Researcher: The target is a SnoaL-like domain-containing protein from Rhodococcus: MIGTHSITETSLGGDTERFLAFVSPEVVVEEPEFLSYGGKYQGFAGFQELFATLASKFDLAGMTVDRLVVDGDYVCAFGRVPILGGDDLVSFAERSIFENGKVTNFRVYLYDTGDLGVGRDPERLVL

The starting nanobody, numbered sequentially along the chain, is: QVQLVESGGGSAQPGGSLRLSCAVSGSISNILAMGWFRQAPGKQRELVARIVRAGNSPNYADSVKGRFTISRDNGWNTVYLQSNSLKPEDSAVYYCNVIEPVGSILFLEDYWGQGTQVTVSS

The predicted pose of the binder on its target:
Amino acid sequence: MIGTHSITETSLGGDTERFLAFVSPEVVVEEPEFLSYGGKYQGFAGFQELFATLASKFDLAGMTVDRLVVDGDYVCAFGRVPILGGDDLVSFAERSIFENGKVTNFRVYLYDTGDLGVGRDPERLVL
Amino acid sequence: QVQLVESGGGSAQPGGSLRLSCAVSGSISNILAMGWFRQAPGKQRELVARIVRAGNSPNYADSVKGRFTISRDNGWNTVYLQSNSLKPEDSAVYYCNVIEPVGSILFLEDYWGQGTQVTVSS
């Protein structure tokens, strides 16, 4: 009865009902522009494209949430995710905006990127 | 760890009312949504009502709209289902559900109560 799922397996393939329960078809996901995959991803198709990229770079099954903060329509999840192929953890904040119980906008903020963004100038990742 | 205990089930006549309650213990700070599902014999478990913490946004199955109301206390320690104008087809085991993100709000884990029987006379 207790369910566990990942975005790859549950939200996009095996548990479409739950994904549609919490995600607007008008969703926009914003990833930091300094990343090799940075920018805006529109709708379900954009989200699927982004998720495939994330699954290729991160151990999504190892992701954790440290804290969820809710204020009105805003939700911020503070978490950590391992980079595939190493020991690095990326700390992030994911700000979500809800309308009528569904998320319409995500924006991701990164604190420490490790070796994330292979194929970009590493000096660009150090501010 | 989140623990869920339902109460308030029982028998009702058609047109009657029941109020279901679900006491939630454990970490409340990470709960995204609370809700009620039901399962009648030989049927799949189905969503009855859900309330999303962001915006305090309720959502209902079409079969219960206007008759059932989901609510919660201010601390999100208890979720309620006020079930009015009950019909025989509402008979089922009702399960409390809590949804918690495990990574992002798209990485969700369900927690379930043990269920409480609602029986509406035919």

Modeller: Every structure here, and every verdict on whether a swap helps binding, is computed rather than measured.

Researcher: What does R53S/G103A do?

Modeller: Predicted binding is reduced. In CDR2, Ser53 only grazes the target's Val70, where arginine rested against it. In CDR3, Ala103 gains contact with the target's Met63. Either swap could be responsible, and the starting design remains the template.

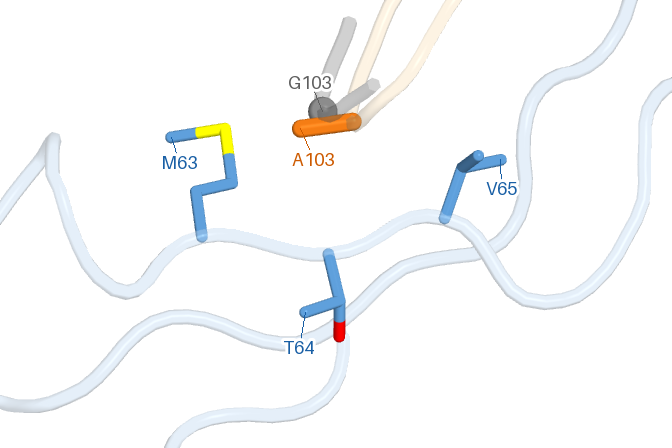
G103A near the target's Met63, Thr64 and Val65, with the old side chain gray, the new one orange and target residues blue. Dashes in these pictures mark polar contacts in a single prediction; a bond that most other predictions lack is treated as absent in the text.

Researcher: And L32F/I105L/F107L?

Modeller: This candidate comes out ahead in the prediction and becomes the template. In CDR1, Phe32 keeps leucine's contact with the target's Phe22 and adds Phe98. In CDR3, Leu105 retains the backbone hydrogen bond to the target's Glu94 and Phe106 contact, but trades Phe98 and Val103 for Val29, Phe47, Leu50 and Leu54. Leu107 keeps only the target's Met63, giving up Ile7, Phe51 and Leu60. The nonpolar side chains may fit better together, though no single swap can be credited.

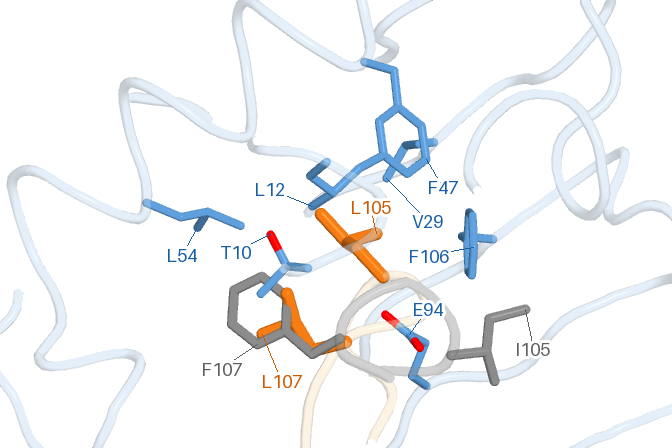
I105L/F107L near the target's Val29, Phe47, Leu54, Glu94 and Phe106, with the old binder laid onto the new pose.

Researcher: How about V52E/S104G/D110L?

Modeller: Computed binding goes down sharply, with no reliable placement of the binder. In the template, Val52 lies against the target's Phe22, Ser104 hydrogen-bonds to its Glu94, and Asp110 forms a salt bridge with its Arg18. The swaps put a charge beside an aromatic ring and remove both polar side chains, any of which could be costly.

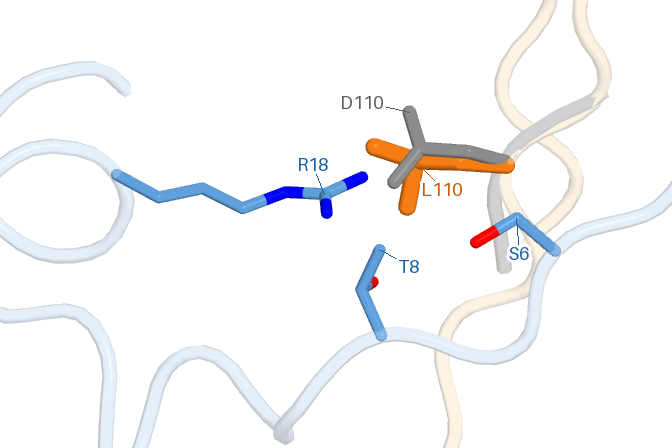
D110L near the target's Ser6, Thr8 and Arg18, with the variant laid onto the earlier design's pose.

Researcher: What happens with A54V/L108T/Y111V?

Modeller: The set is predicted to be very harmful, leaving the complex uncertain. The binder's Ala54 sat against the target's Phe98, and Leu108 against its Phe22, while Tyr111 had no consistent partner. Valine might crowd the first site, or threonine cover the second poorly.

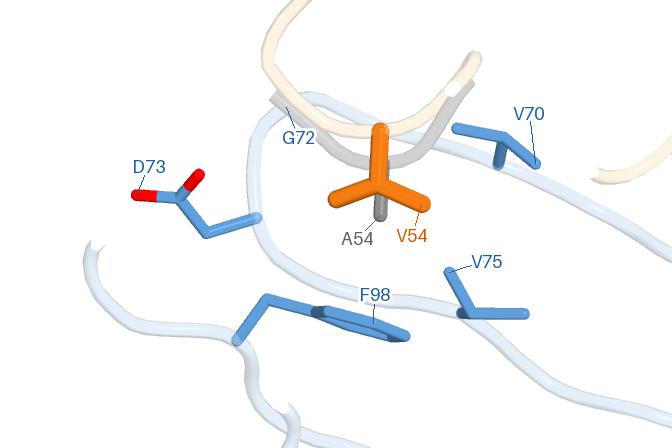
A54V near the target's Val70, Gly72, Asp73, Val75 and Phe98.

Researcher: And N30W/V52S/R53M?

Modeller: It falls far behind in the prediction, with no trustworthy binding geometry. The binder's Asn30 donated a hydrogen bond to the backbone of the target's Leu68, which bulky tryptophan is unlikely to reproduce. Ser52 offers the target's Phe22 less nonpolar surface than valine, and Met53 replaces the arginine beside its Val70. These effects cannot be separated.

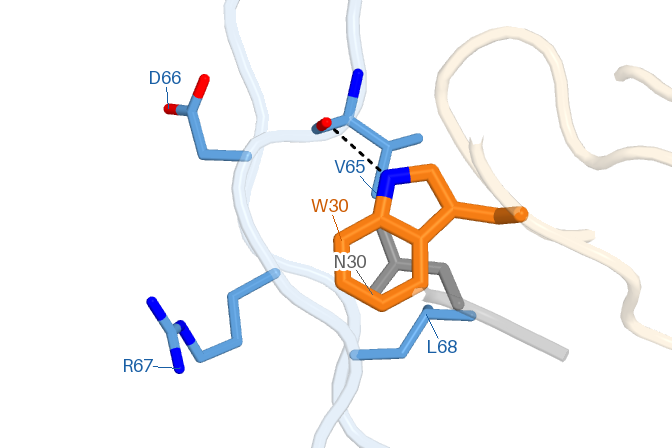
N30W near the target's Val65, Asp66, Arg67 and Leu68.

Researcher: What about R50F/G55T/I99P?

Modeller: These swaps are predicted to diminish binding greatly, and the binder finds no convincing position. Its Arg50 and Ile99 both leaned on the target's Phe22, and Gly55 made a backbone-to-backbone hydrogen bond with the target's Gly72. Threonine and proline restrict backbone shape, so distorted loops are one possibility.

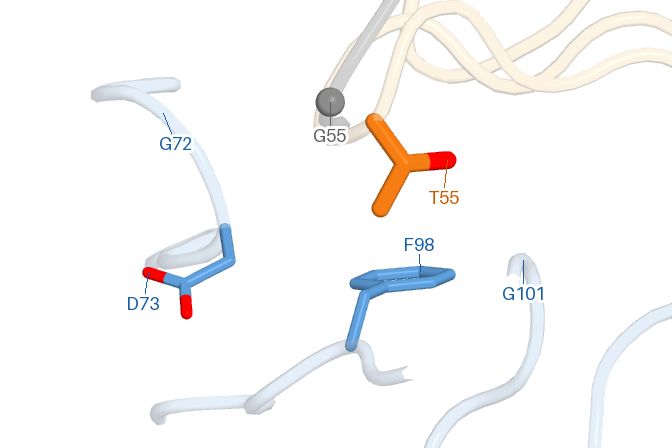
G55T near the target's Gly72, Asp73, Phe98 and Gly101.

Researcher: How does G103S fare?

Modeller: Predicted binding is reduced. Serine presses on the target's Met63, which glycine only brushed, but the binder shifts. Its Ser104 loses the target's Phe92, and its Leu105 trades Val29 and Phe47 for Phe98. Since the alanine candidate also fell behind, this stretch of CDR3 may need glycine's small size or flexibility.

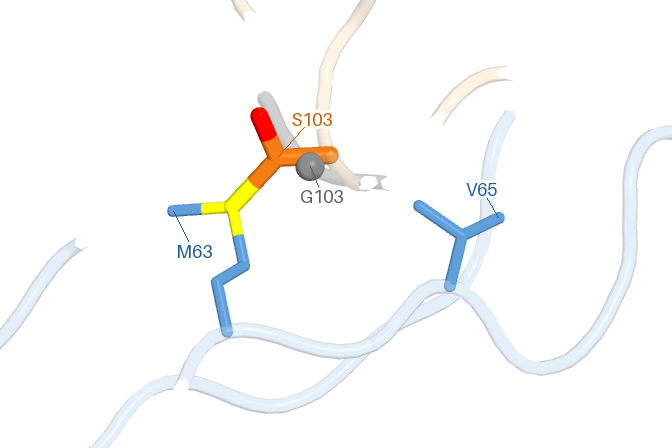
G103S near the target's Met63 and Val65.

Researcher: And D110N?

Modeller: Computed binding drops steeply, and no dependable complex emerges. Asparagine is about the size of aspartate but lacks the charge for a salt bridge with the target's Arg18. That suggests the charge matters, consistent with the earlier candidate carrying leucine here.

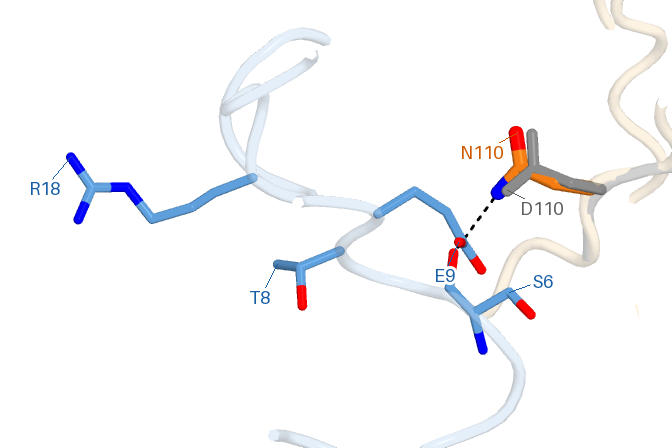
D110N near the target's Ser6, Thr8, Glu9 and Arg18.

Researcher: What does N30I do?

Modeller: It is predicted to be strongly harmful. Asparagine nestled against the target's Arg67 and Leu68 and hydrogen-bonded to the Leu68 backbone, whereas isoleucine merely skims that strand. Exposed backbone seems to favor a compact polar partner, which also fits the tryptophan result.

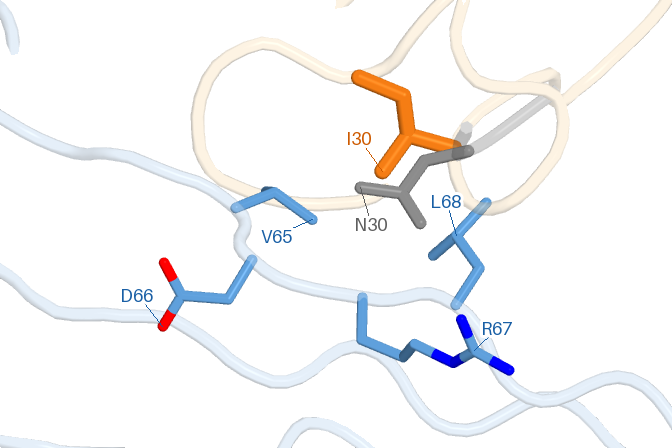
N30I near the target's Val65, Asp66, Arg67 and Leu68.

Researcher: And next door, I31L?

Modeller: That comes out behind in the prediction. Both side chains make only glancing contact with the target's Leu68, so direct contacts don't explain it. The effect may be indirect, since the binder's CDR3 gains a backbone bond to the target's Val65 while losing contact with Phe92 and Val29.

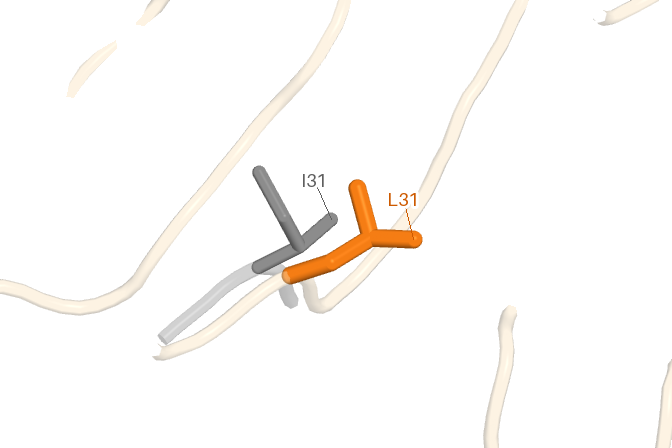
I31L, with no target residue close enough to be drawn.

Researcher: How about R50S/L107P/E109A?

Modeller: Predicted binding is greatly reduced, and the binder's placement is unresolved. In the template, Arg50 meets the target's Phe22, Leu107 its Met63, and Glu109 its His5. The shorter replacements may lose those contacts, and proline could also bend CDR3.

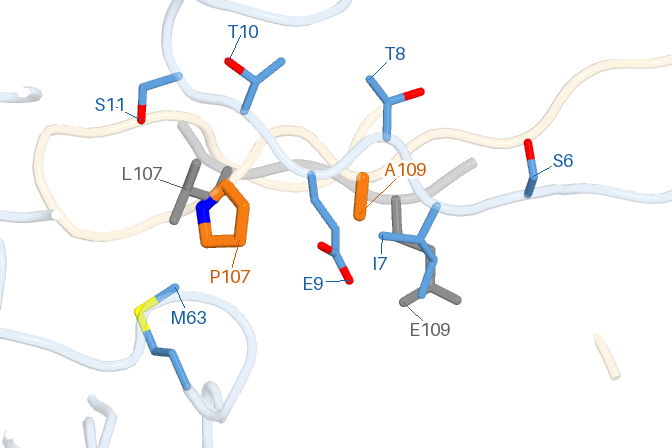
L107P/E109A near the target's Ser6, Ile7, Thr8, Thr10 and Met63.

Researcher: What happens with P101V/V102H?

Modeller: The pair is predicted to boost binding and is carried into the template. Val101 keeps proline's contact with the target's Leu68 but loses Val65. His102 forms a backbone-to-backbone hydrogen bond with the target's Val65, which valine only brushed. The binder also shifts, bringing its Leu106 against the target's Phe47, so the source of the gain is unclear.

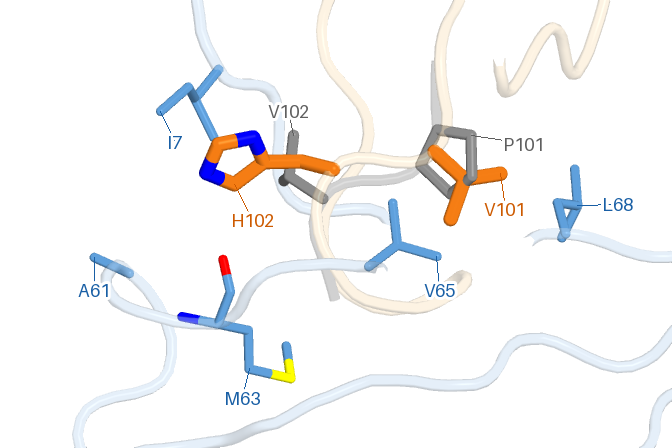
P101V/V102H near the target's Ile7, Ala61, Met63, Val65 and Leu68.

Researcher: And I31P/L105P?

Modeller: Computed binding goes down a long way. Pro31, like isoleucine, hardly reaches the target's Leu68. Pro105 keeps the target's Phe106 but loses Phe98 and the backbone hydrogen bond to Glu94. Proline has no backbone NH to donate, a plausible cause, although the swap at 31 may contribute.

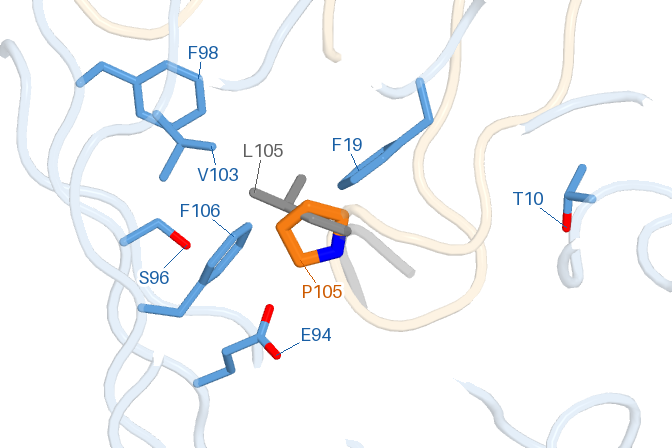
L105P near the target's Glu94, Phe98, Val103 and Phe106.

Researcher: What about G55H/H102W/E109N?

Modeller: This candidate is predicted to be very harmful. His55 touches the target's Asp73 but loses glycine's backbone bond to Gly72. Trp102 loses the backbone bond to the target's Val65, and Asn109 gives up glutamate's hydrogen bond to the target's His5 and contact with Ile7. Blame cannot be assigned to any one swap.

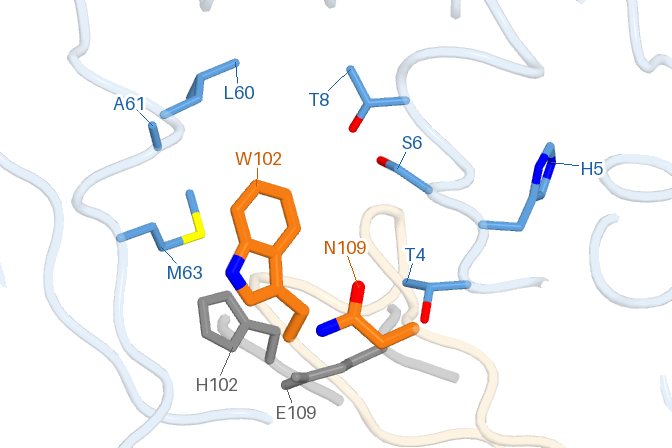
H102W/E109N near the target's His5, Ser6, Leu60, Ala61 and Met63.

Researcher: And H102V?

Modeller: Predicted binding is improved, making this the template. The restored valine loses the backbone bond to the target's Val65, so that bond appears dispensable. Meanwhile the binder's Asn30 gains a bond to the Val65 backbone, its Ser104 bonds to the target's Glu94, and its Leu105 regains Val29, which may compensate. The reversal also points to P101V as the useful half of the earlier pair, though the contacts at 101 don't explain why.

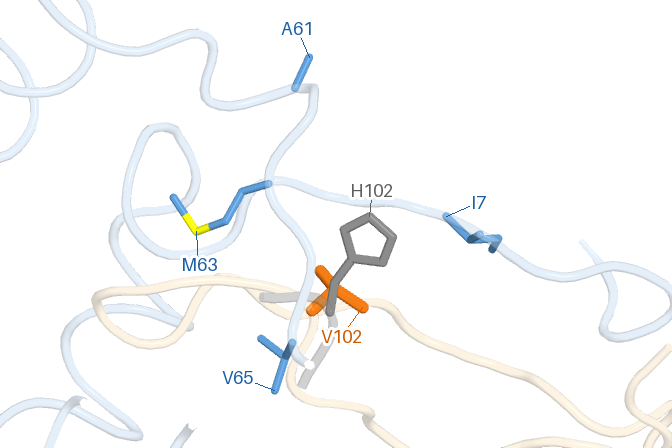
H102V near the target's Ile7, Ala61, Met63 and Val65.

Researcher: Which design is best overall?

Modeller: The one carrying L32F/P101V/I105L/F107L, which has a confidently modelled interface and far better predicted binding than the start: QVQLVESGGGSAQPGGSLRLSCAVSGSISNIFAMGWFRQAPGKQRELVARIVRAGNSPNYADSVKGRFTISRDNGWNTVYLQSNSLKPEDSAVYYCNVIEVVGSLLLLEDYWGQGTQVTVSS

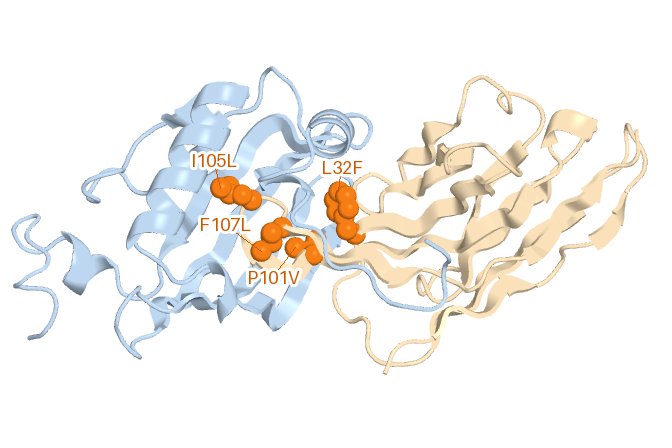
The whole final complex, with the target pale blue, the binder pale orange and side chains that differ from the start as orange spheres.

Researcher: What does this target want from a binder?

Modeller: The predictions favor nonpolar coverage secured by well-placed polar groups. The binder's Phe32, Arg50, Val52, Ile99 and Leu108 surround the target's Phe22. Its Leu105 and Leu106 cover a hydrophobic patch including the target's Phe47, Phe98 and Phe106, and its Val101 meets Leu68.

Single swaps most clearly support a negative charge at binder position 110 for the target's Arg18, asparagine at 30 for the target's strand backbone, glycine at 103, isoleucine at 31, and valine over histidine at 102. The modelled interface also uses the binder's Ser104 and the backbone of 105 to bond to the target's Glu94, and its Gly55 to bond to Gly72.

The predictions argue against neutralizing 110, making 30 hydrophobic or enlarging 103. Prolines at 31, 99, 105 or 107, polar residues at 52 and larger residues at 55 also look risky, though each appears only alongside other swaps.